# Substitutions in a minibinder against an Oenococcus oeni PTS EIIA protein

The target was the PTS EIIA type-2 domain-containing protein from Oenococcus oeni.

Target sequence: MKEKKFQFIEKPKDSLLSLIIANRPTCYAELIKLAVRFEFLHGNCNSEDELTQDLEKRDQRSDTRIFEDFALPHCETKYVDHSDLIFIDCSKKICKWFYGDSVKGVFFIILKSNESLENKKKIQHYVTKLANYQTILKLYGLNSLEDLEKMLN

Starting binder sequence: SLEEIREEIKERRDKLEEIRKERPLTKEEKKELVRVTILEIIFSDDPSEEDLKELKESLKELFKELQ

In silico complex, binder last:
Amino acid sequence: MKEKKFQFIEKPKDSLLSLIIANRPTCYAELIKLAVRFEFLHGNCNSEDELTQDLEKRDQRSDTRIFEDFALPHCETKYVDHSDLIFIDCSKKICKWFYGDSVKGVFFIILKSNESLENKKKIQHYVTKLANYQTILKLYGLNSLEDLEKMLN
Amino acid sequence: SLEEIREEIKERRDKLEEIRKERPLTKEEKKELVRVTILEIIFSDDPSEEDLKELKESLKELFKELQ
Repeated sequence: MKEKKFQFIEKPKDSLLSLIIANRPTCYAELIKLAVRFEFLHGNCNSEDELTQDLEKRDQRSDTRIFEDFALPHCETKYVDHSDLIFIDCSKKICKWFYGDSVKGVFFIILKSNESLENKKKIQHYVTKLANYQTILKLYGLNSLEDLEKMLN
Repeated sequence: SLEEIREEIKERRDKLEEIRKERPLTKEEKKELVRVTILEIIFSDDPSEEDLKELKESLKELFKELQ
């Protein structure tokens, strides 16, 4: 039986966080498609092309890597029903990024337009935690959303 | 609203800039400036390419100083 290229970790309904594990080499274009497809399949987005455009337009403005091997692609969009922060662990294999050679981790930050204050504060907190490379190193190899939440809470 | 988050980020930046006028920032204050800078990159309202370049260059300098 062949290992799936992307492994999705089961997501509690109310969590702002999602975890995907990349088991084979990947690249920027595939990760954009994956994140948008993930939102569509979970019923958070009905406008895949428009969400793709919002993410790609932001990446075209400047490099979203905050560390040499870690990126925070992000956008504020009206095409999702709620905000979603998707960590894709690429540390096992090669992931070629848009501006650089390779990244080990990608954390999509998809912000709903008109998000609640409570969720905006949570997202601000999560981004603050990600602004520390030692925290980033602890994210690799996690197998549960509960552990991801523990690292970012 | 995002405006409230942006106001909080601006207040955090202003506090650090006020301190910097009087003395060099401590290591912990520089770490806070890294956090503020990343939050500005994520939450800024329709930033220009130049604004993002300036924030990114600031971030690189802070990482060098924190080594």

All structures and outcomes here were computed rather than measured, so real binding may differ.

## E8A

The takeaway for E8A was that predicted binding deteriorated sharply. E8, in the binder's first helix, had only grazed target K121 and Q124, yet the alanine design could not be placed reliably. Losing a negative charge near K121 may have mattered, but such light contacts did not explain so large an effect.

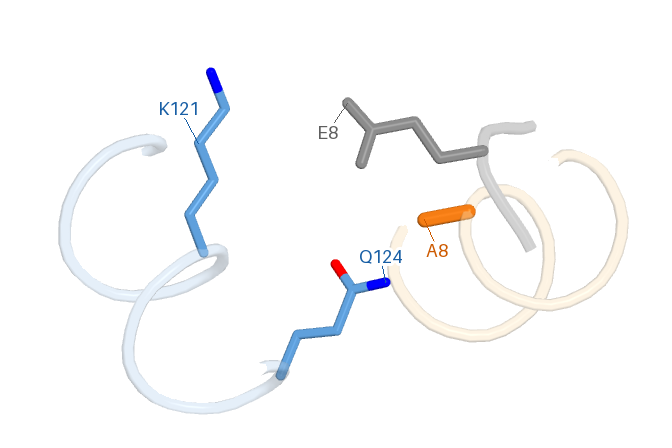
E8A beside target K121 and Q124, with the old side chain in gray, the new one in orange and target residues in blue. The close-ups each come from a single predicted structure, whose polar contacts are dashed; the text follows the consensus of the predictions, so the two can differ.

## R6K

With R6K, the expected result was a loss of binding. R6, in helix 1, had formed a salt bridge with target E76, and the lysine design had no dependable binding mode. Lysine kept the charge, so arginine's longer reach or broader hydrogen-bonding group may have made the difference.

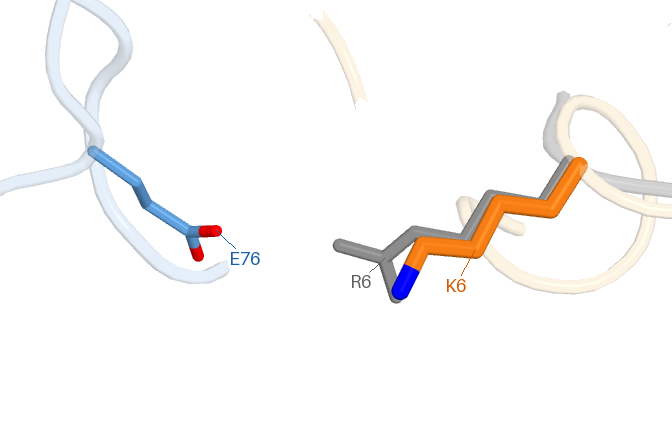
R6K next to target E76.

## I5E, L39K and E49Y

Judged against the parent sequence, still the starting binder, the I5E, L39K and E49Y design had a much looser predicted hold. Its placement became uncertain. Previously, binder I5 had rested on target K120, L39 on target Q124 and V127, and E49 on target R61. Putting charges at two hydrophobic contact positions was a plausible cause, though no substitution was isolated.

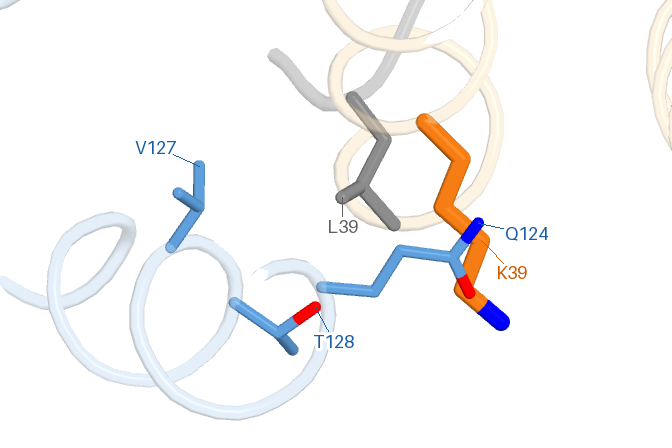
L39K with target Q124, V127 and T128.

## I5V, E8L and R12M

Together, I5V, E8L and R12M made the design a worse binder in the prediction, with no well-defined position on the target. All three lay in helix 1, where I5 had contacted target K120, while E8 had brushed target K121 and Q124, and R12 target Q124 and T128. Hydrophobic replacements for the two charged residues may have suited this polar surface poorly.

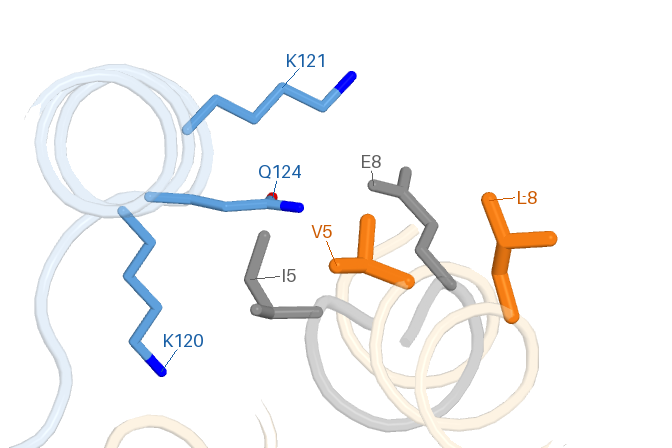
I5V and E8L facing target K120, K121 and Q124.

## F63W

The model estimated that F63W left binding about the same. In helix 3, tryptophan kept phenylalanine's contact with target F67 and also reached target Y133. There was evidently room for a larger ring, but the added contact brought no clear benefit, and the substitution was not kept.

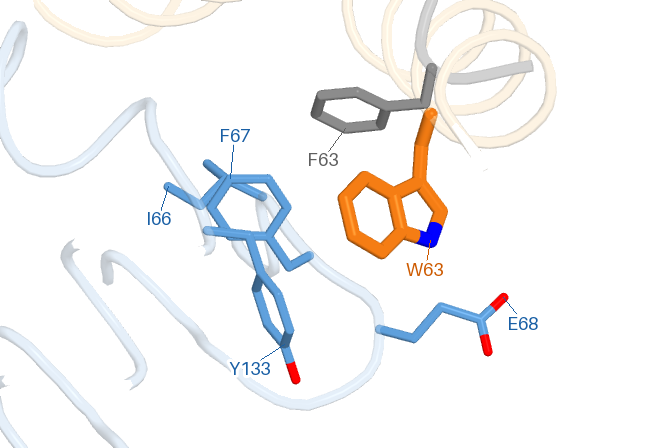
F63W among target I66, F67, E68 and Y133.

## I42V

For I42V, the upshot was that predicted binding improved. In helix 2, isoleucine had lain against target L72, H74 and I109. Valine kept the last two and traded L72 for target V127, while binder S1 gained a backbone hydrogen bond to target N114. A side chain shorter by one carbon may have let the binder settle more comfortably. This design became the parent sequence.

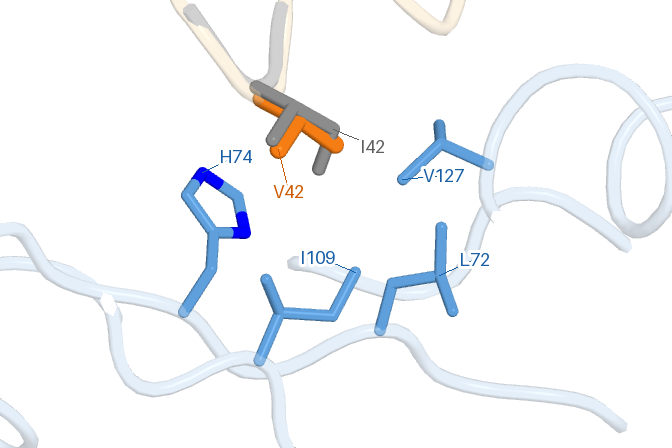
I42V with target L72, H74, I109 and V127.

## K56I

Adding K56I to the new parent sequence was expected to weaken binding. From helix 3, lysine had donated hydrogen bonds to the backbone of target D63 and R65. Isoleucine's side chain had no donor and only skimmed them, a likely reason for the decline. Binder S1 also lost its bond to target N114, and binder F43 its contact with target V127.

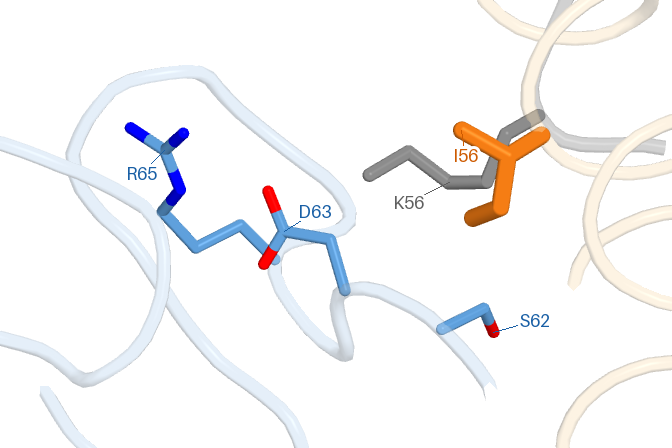
K56I beside target S62, D63 and R65.

## R12Y, V42S and P47Y

Compared with the parent sequence, the R12Y, V42S and P47Y design had a far weaker modelled grip. No trustworthy arrangement emerged. Binder V42 had nestled against target H74, I109 and V127, a largely hydrophobic patch that serine probably suited poorly. Replacing the loop residue P47, whose backbone had bonded to target R61, or the more peripheral R12 could also have contributed.

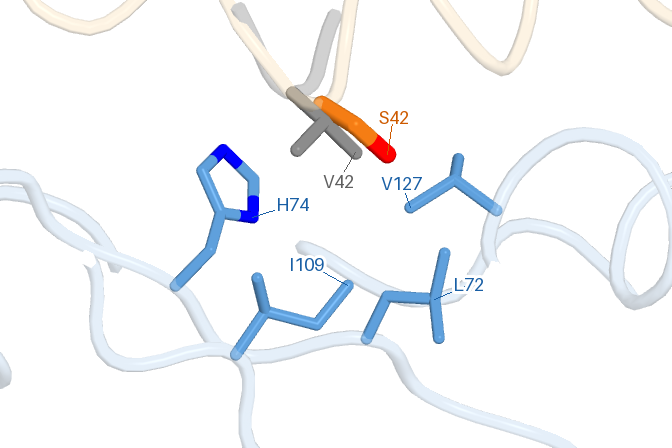
V42S, laid onto the earlier design's pose, with target L72, H74, I109 and V127.

## E4T, E8Q and R35T

E4T, E8Q and R35T made for much worse computed binding, and the complex was left ill-defined. In the parent sequence, E4 had lightly touched target L117 and K120, E8 had formed a salt bridge with target K121, and R35 had leaned on target T128 and A131. Removing two acids near target lysines may have hurt, as may shortening residue 35.

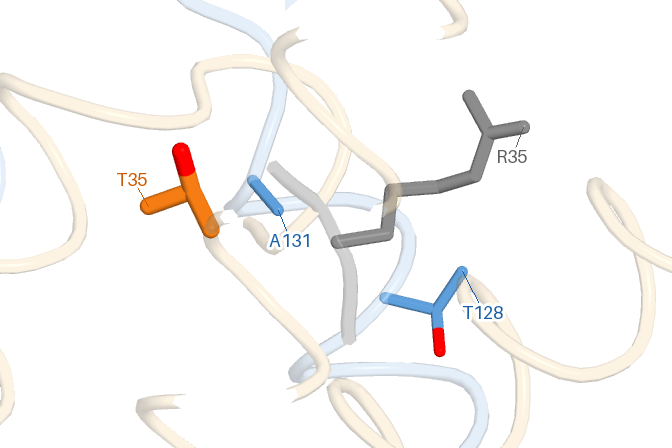
R35T, superimposed on the earlier design's pose, near target T128 and A131.

## F63K

By the model's estimate, F63K greatly diminished binding. Phenylalanine had sat against target F67, whereas the lysine design found no convincing fit. Since tryptophan had been tolerated here, the likely problem was a charged group on a hydrophobic patch.

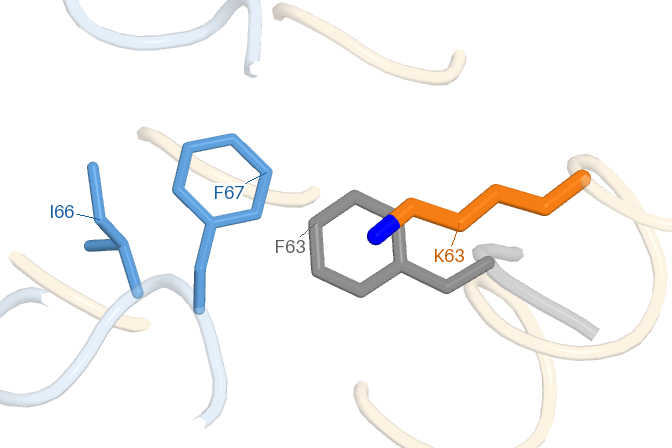
F63K next to target I66 and F67.

## I5F, F43I and L52V

The verdict on I5F, F43I and L52V was that predicted binding declined. The binder adopted a different pose, in which none of the new residues held a stable target contact. Before, I5 had met target K120 and Q124, F43 target L111, I123, Q124 and V127, and L52 target R58, R61 and S62. All three stayed hydrophobic, suggesting that size and shape mattered too.

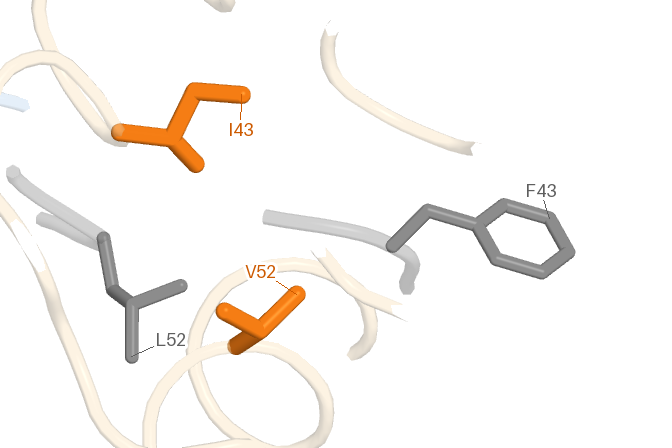
F43I and L52V, with the old binder laid onto the new pose and no target residue close enough to draw.

## F43L

On its own, F43L was predicted to cause a large loss of binding. The helix 2 phenylalanine had fitted among target L111, I123, Q124 and V127, and with leucine the binder's location became doubtful. A broad, flat ring probably filled this site in a way that a smaller aliphatic group could not, consistent with the design containing F43I.

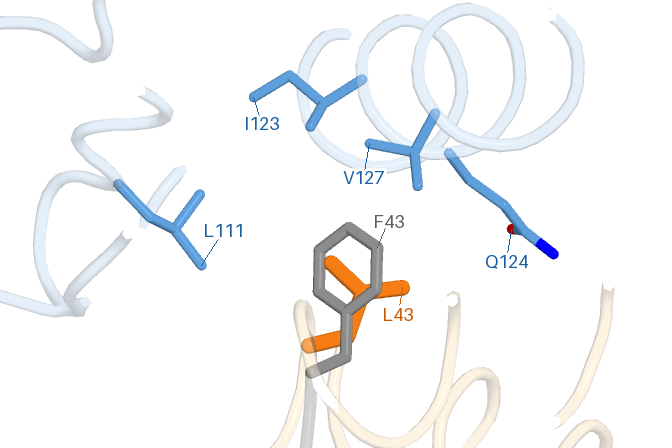
F43L among target L111, I123, Q124 and V127.

## L2E, I5E and I38F

Relative to the parent sequence, L2E, I5E and I38F gave a far looser computed hold, without a credible docked structure. Binder L2 had contacted target E76 and K120, I5 target K120 and Q124, and I38 target I66 and A131. Lost hydrophobic packing at position 5 or crowding at 38 could have been responsible, but the effects were not separated.

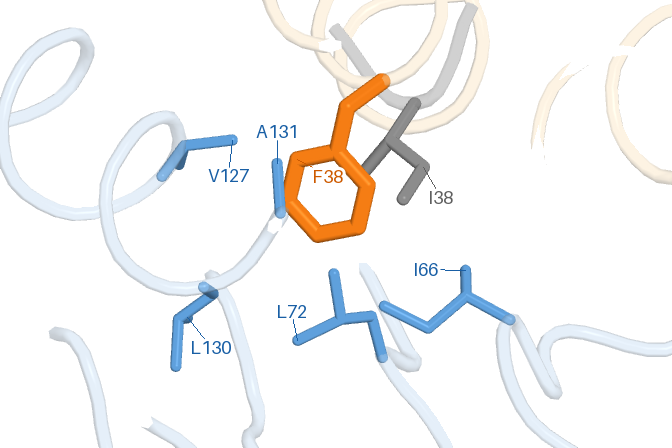
I38F with target I66, L72, V127, L130 and A131.

## S1V, R6K and E8Q

S1V, R6K and E8Q made the modelled binding much worse. The pose shifted, with binder V1 lying against target L111, E115, K120 and I123 and making a backbone hydrogen bond to target E76. The salt bridges from binder R6 to target E76 and from binder E8 to target K121 disappeared. K6 had no lasting partner, and Q8 rested on target Q124. The new packing apparently could not offset what was lost.

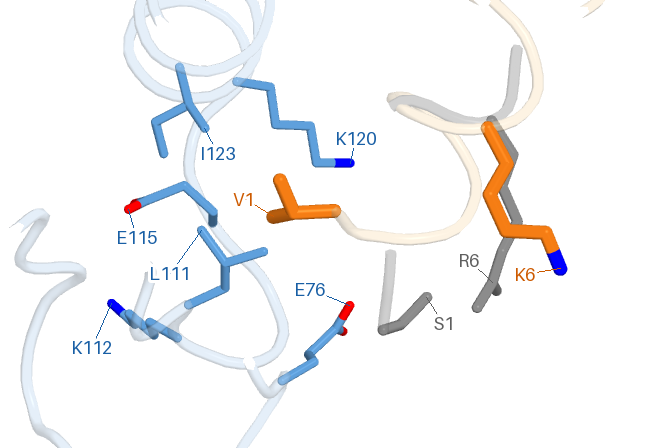
S1V and R6K, with the old binder laid onto the new pose, near target E76, L111, E115, K120 and I123.

## L2E

The model indicated that L2E made little difference to binding. In the N-terminal loop, glutamate swapped leucine's packing against target E76 and K120 for a salt bridge with K120, and binder I5 gained contacts with target L117 and K121. Meanwhile, binder S1 lost its hydrogen bonds to target N114 and K120, and binder R6 its bridge to E76. Gains and losses seemed to cancel, and the parent sequence stayed.

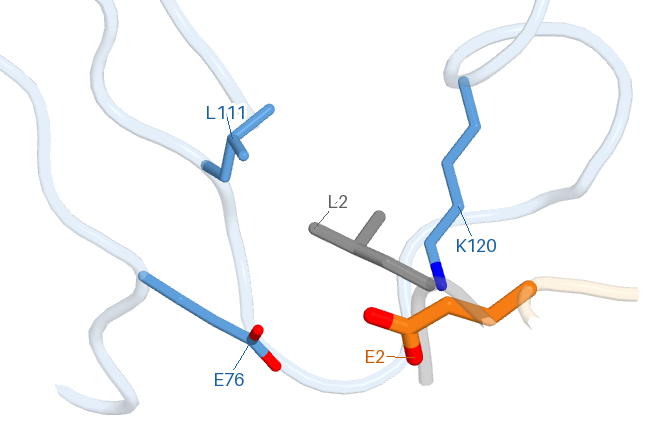
L2E beside target E76, L111 and K120.

## R35K, E49D and F63I

The takeaway for R35K, E49D and F63I was that predicted binding held roughly steady. Binder K35 still lay on target T128 and A131, and I63 on target F67, suggesting that position 63 did not require a ring. Binder D49 formed a salt bridge with target R61 as binder D46 lost its own, perhaps an even trade. The contacts from S1 to target N114 and from V42 to target I109 also went. These substitutions were not carried forward.

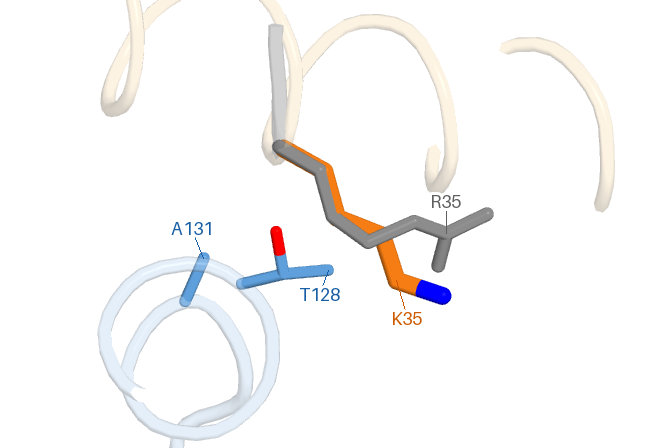
R35K with target T128 and A131.

## E8S, P47E and L52K

Taking on E8S, P47E and L52K was expected to reduce binding. The binder sat differently, with E47 pairing with target K120, whereas proline's backbone had bonded to target R61. Neither S8 nor K52 kept a consistent contact. Losing the bridge to target K121 and bringing a lysine toward target R58 and R61 may both have disfavored the original arrangement.

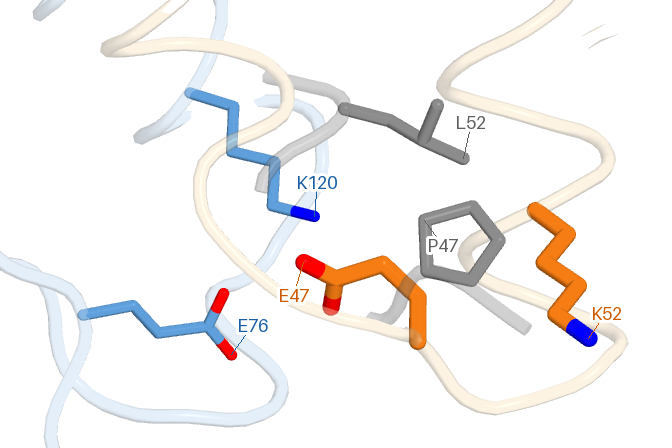
L52K and P47E, with the old binder laid onto the new pose, and target E76 and K120.

## L2A, E8I and L39V

Set against the parent sequence, the L2A, E8I and L39V design had a much poorer predicted hold and could not be positioned with confidence. It trimmed two binder leucines, L2 beside target E76 and K120 and L39 beside target Q124 and V127, and removed the acid paired with target K121. Any of these could have contributed.

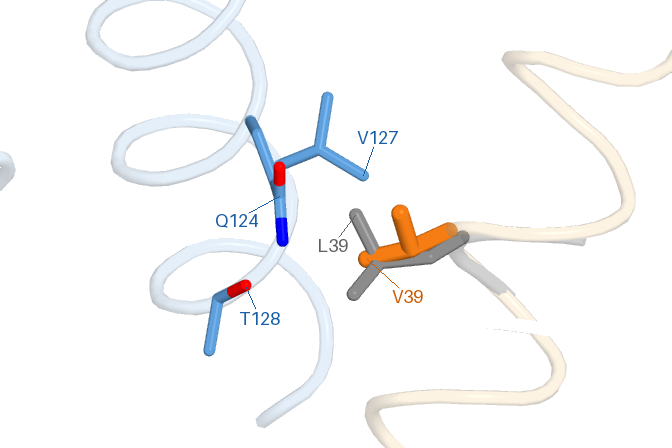
L39V facing target Q124, V127 and T128.

## L2F, I41L and D45E

L2F, I41L and D45E made the design a far better binder in the prediction. F2 kept leucine's contacts with target E76 and K120 and extended to target L111, E115 and I123. Binder L41 retained the backbone hydrogen bond to target H74, and loop residue 45 had no regular target partner before or after.

Binder S1 exchanged its bond to target N114 for a backbone-to-backbone bond with target S113, E8 gained a hydrogen bond to target Q124, and V42 lost touch with target I109. The ring's wider packing was the most visible explanation, but the gain could be credited only to the three substitutions together. All were kept.

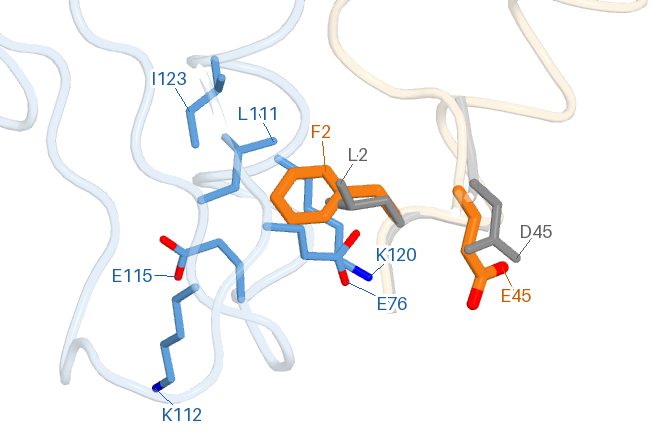
L2F and D45E, with target E76, L111, K112, E115, K120 and I123.

## The resulting design

The best design overall carried L2F, I41L, I42V and D45E. It was predicted to bind far better than the starting binder, with a confidently modelled interface.

Final binder sequence: SFEEIREEIKERRDKLEEIRKERPLTKEEKKELVRVTILELVFSEDPSEEDLKELKESLKELFKELQ

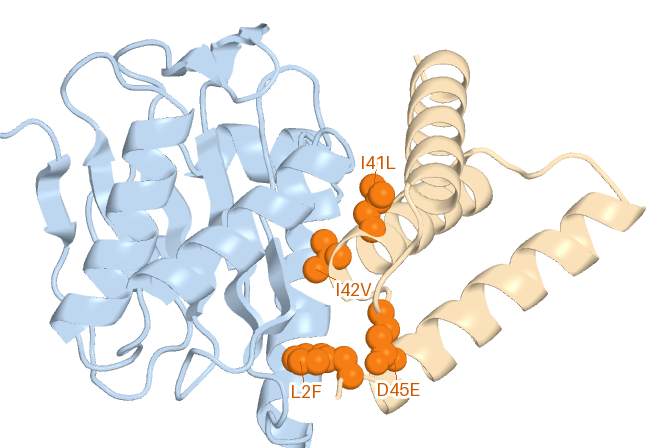
The whole final complex, with the target in pale blue, the binder in pale orange and side chains that differ from the start as orange spheres.

## What this target wants from a binder

The predictions favored a closely fitted hydrophobic center on binder helix 2. I38, L39, V42 and F43 covered target I66, H74, L111, I123, V127 and A131, with valine preferred over isoleucine at 42 and phenylalanine strongly preferred over leucine at 43. In the best design, binder F2 reached the same target L111 and I123 patch. Binder position 63, against target F67, accepted several hydrophobic side chains.

Around that center, the predictions favored specific polar partners: arginine at binder position 6 near target E76, glutamate at 8 near target K121 and Q124, and lysine at 56 to bond with the target backbone around R65. Every design that replaced E8 fared worse. The binder's D46, P47 and E49 engaged target R61.

The clearest things to avoid, on these predictions, were removing E8, swapping R6 for lysine, shrinking F43, making position 56 hydrophobic and putting lysine at 63. Charged or polar residues at binder positions 5, 39, 42 and 52 also looked unfavorable, though that evidence came only from combined substitutions.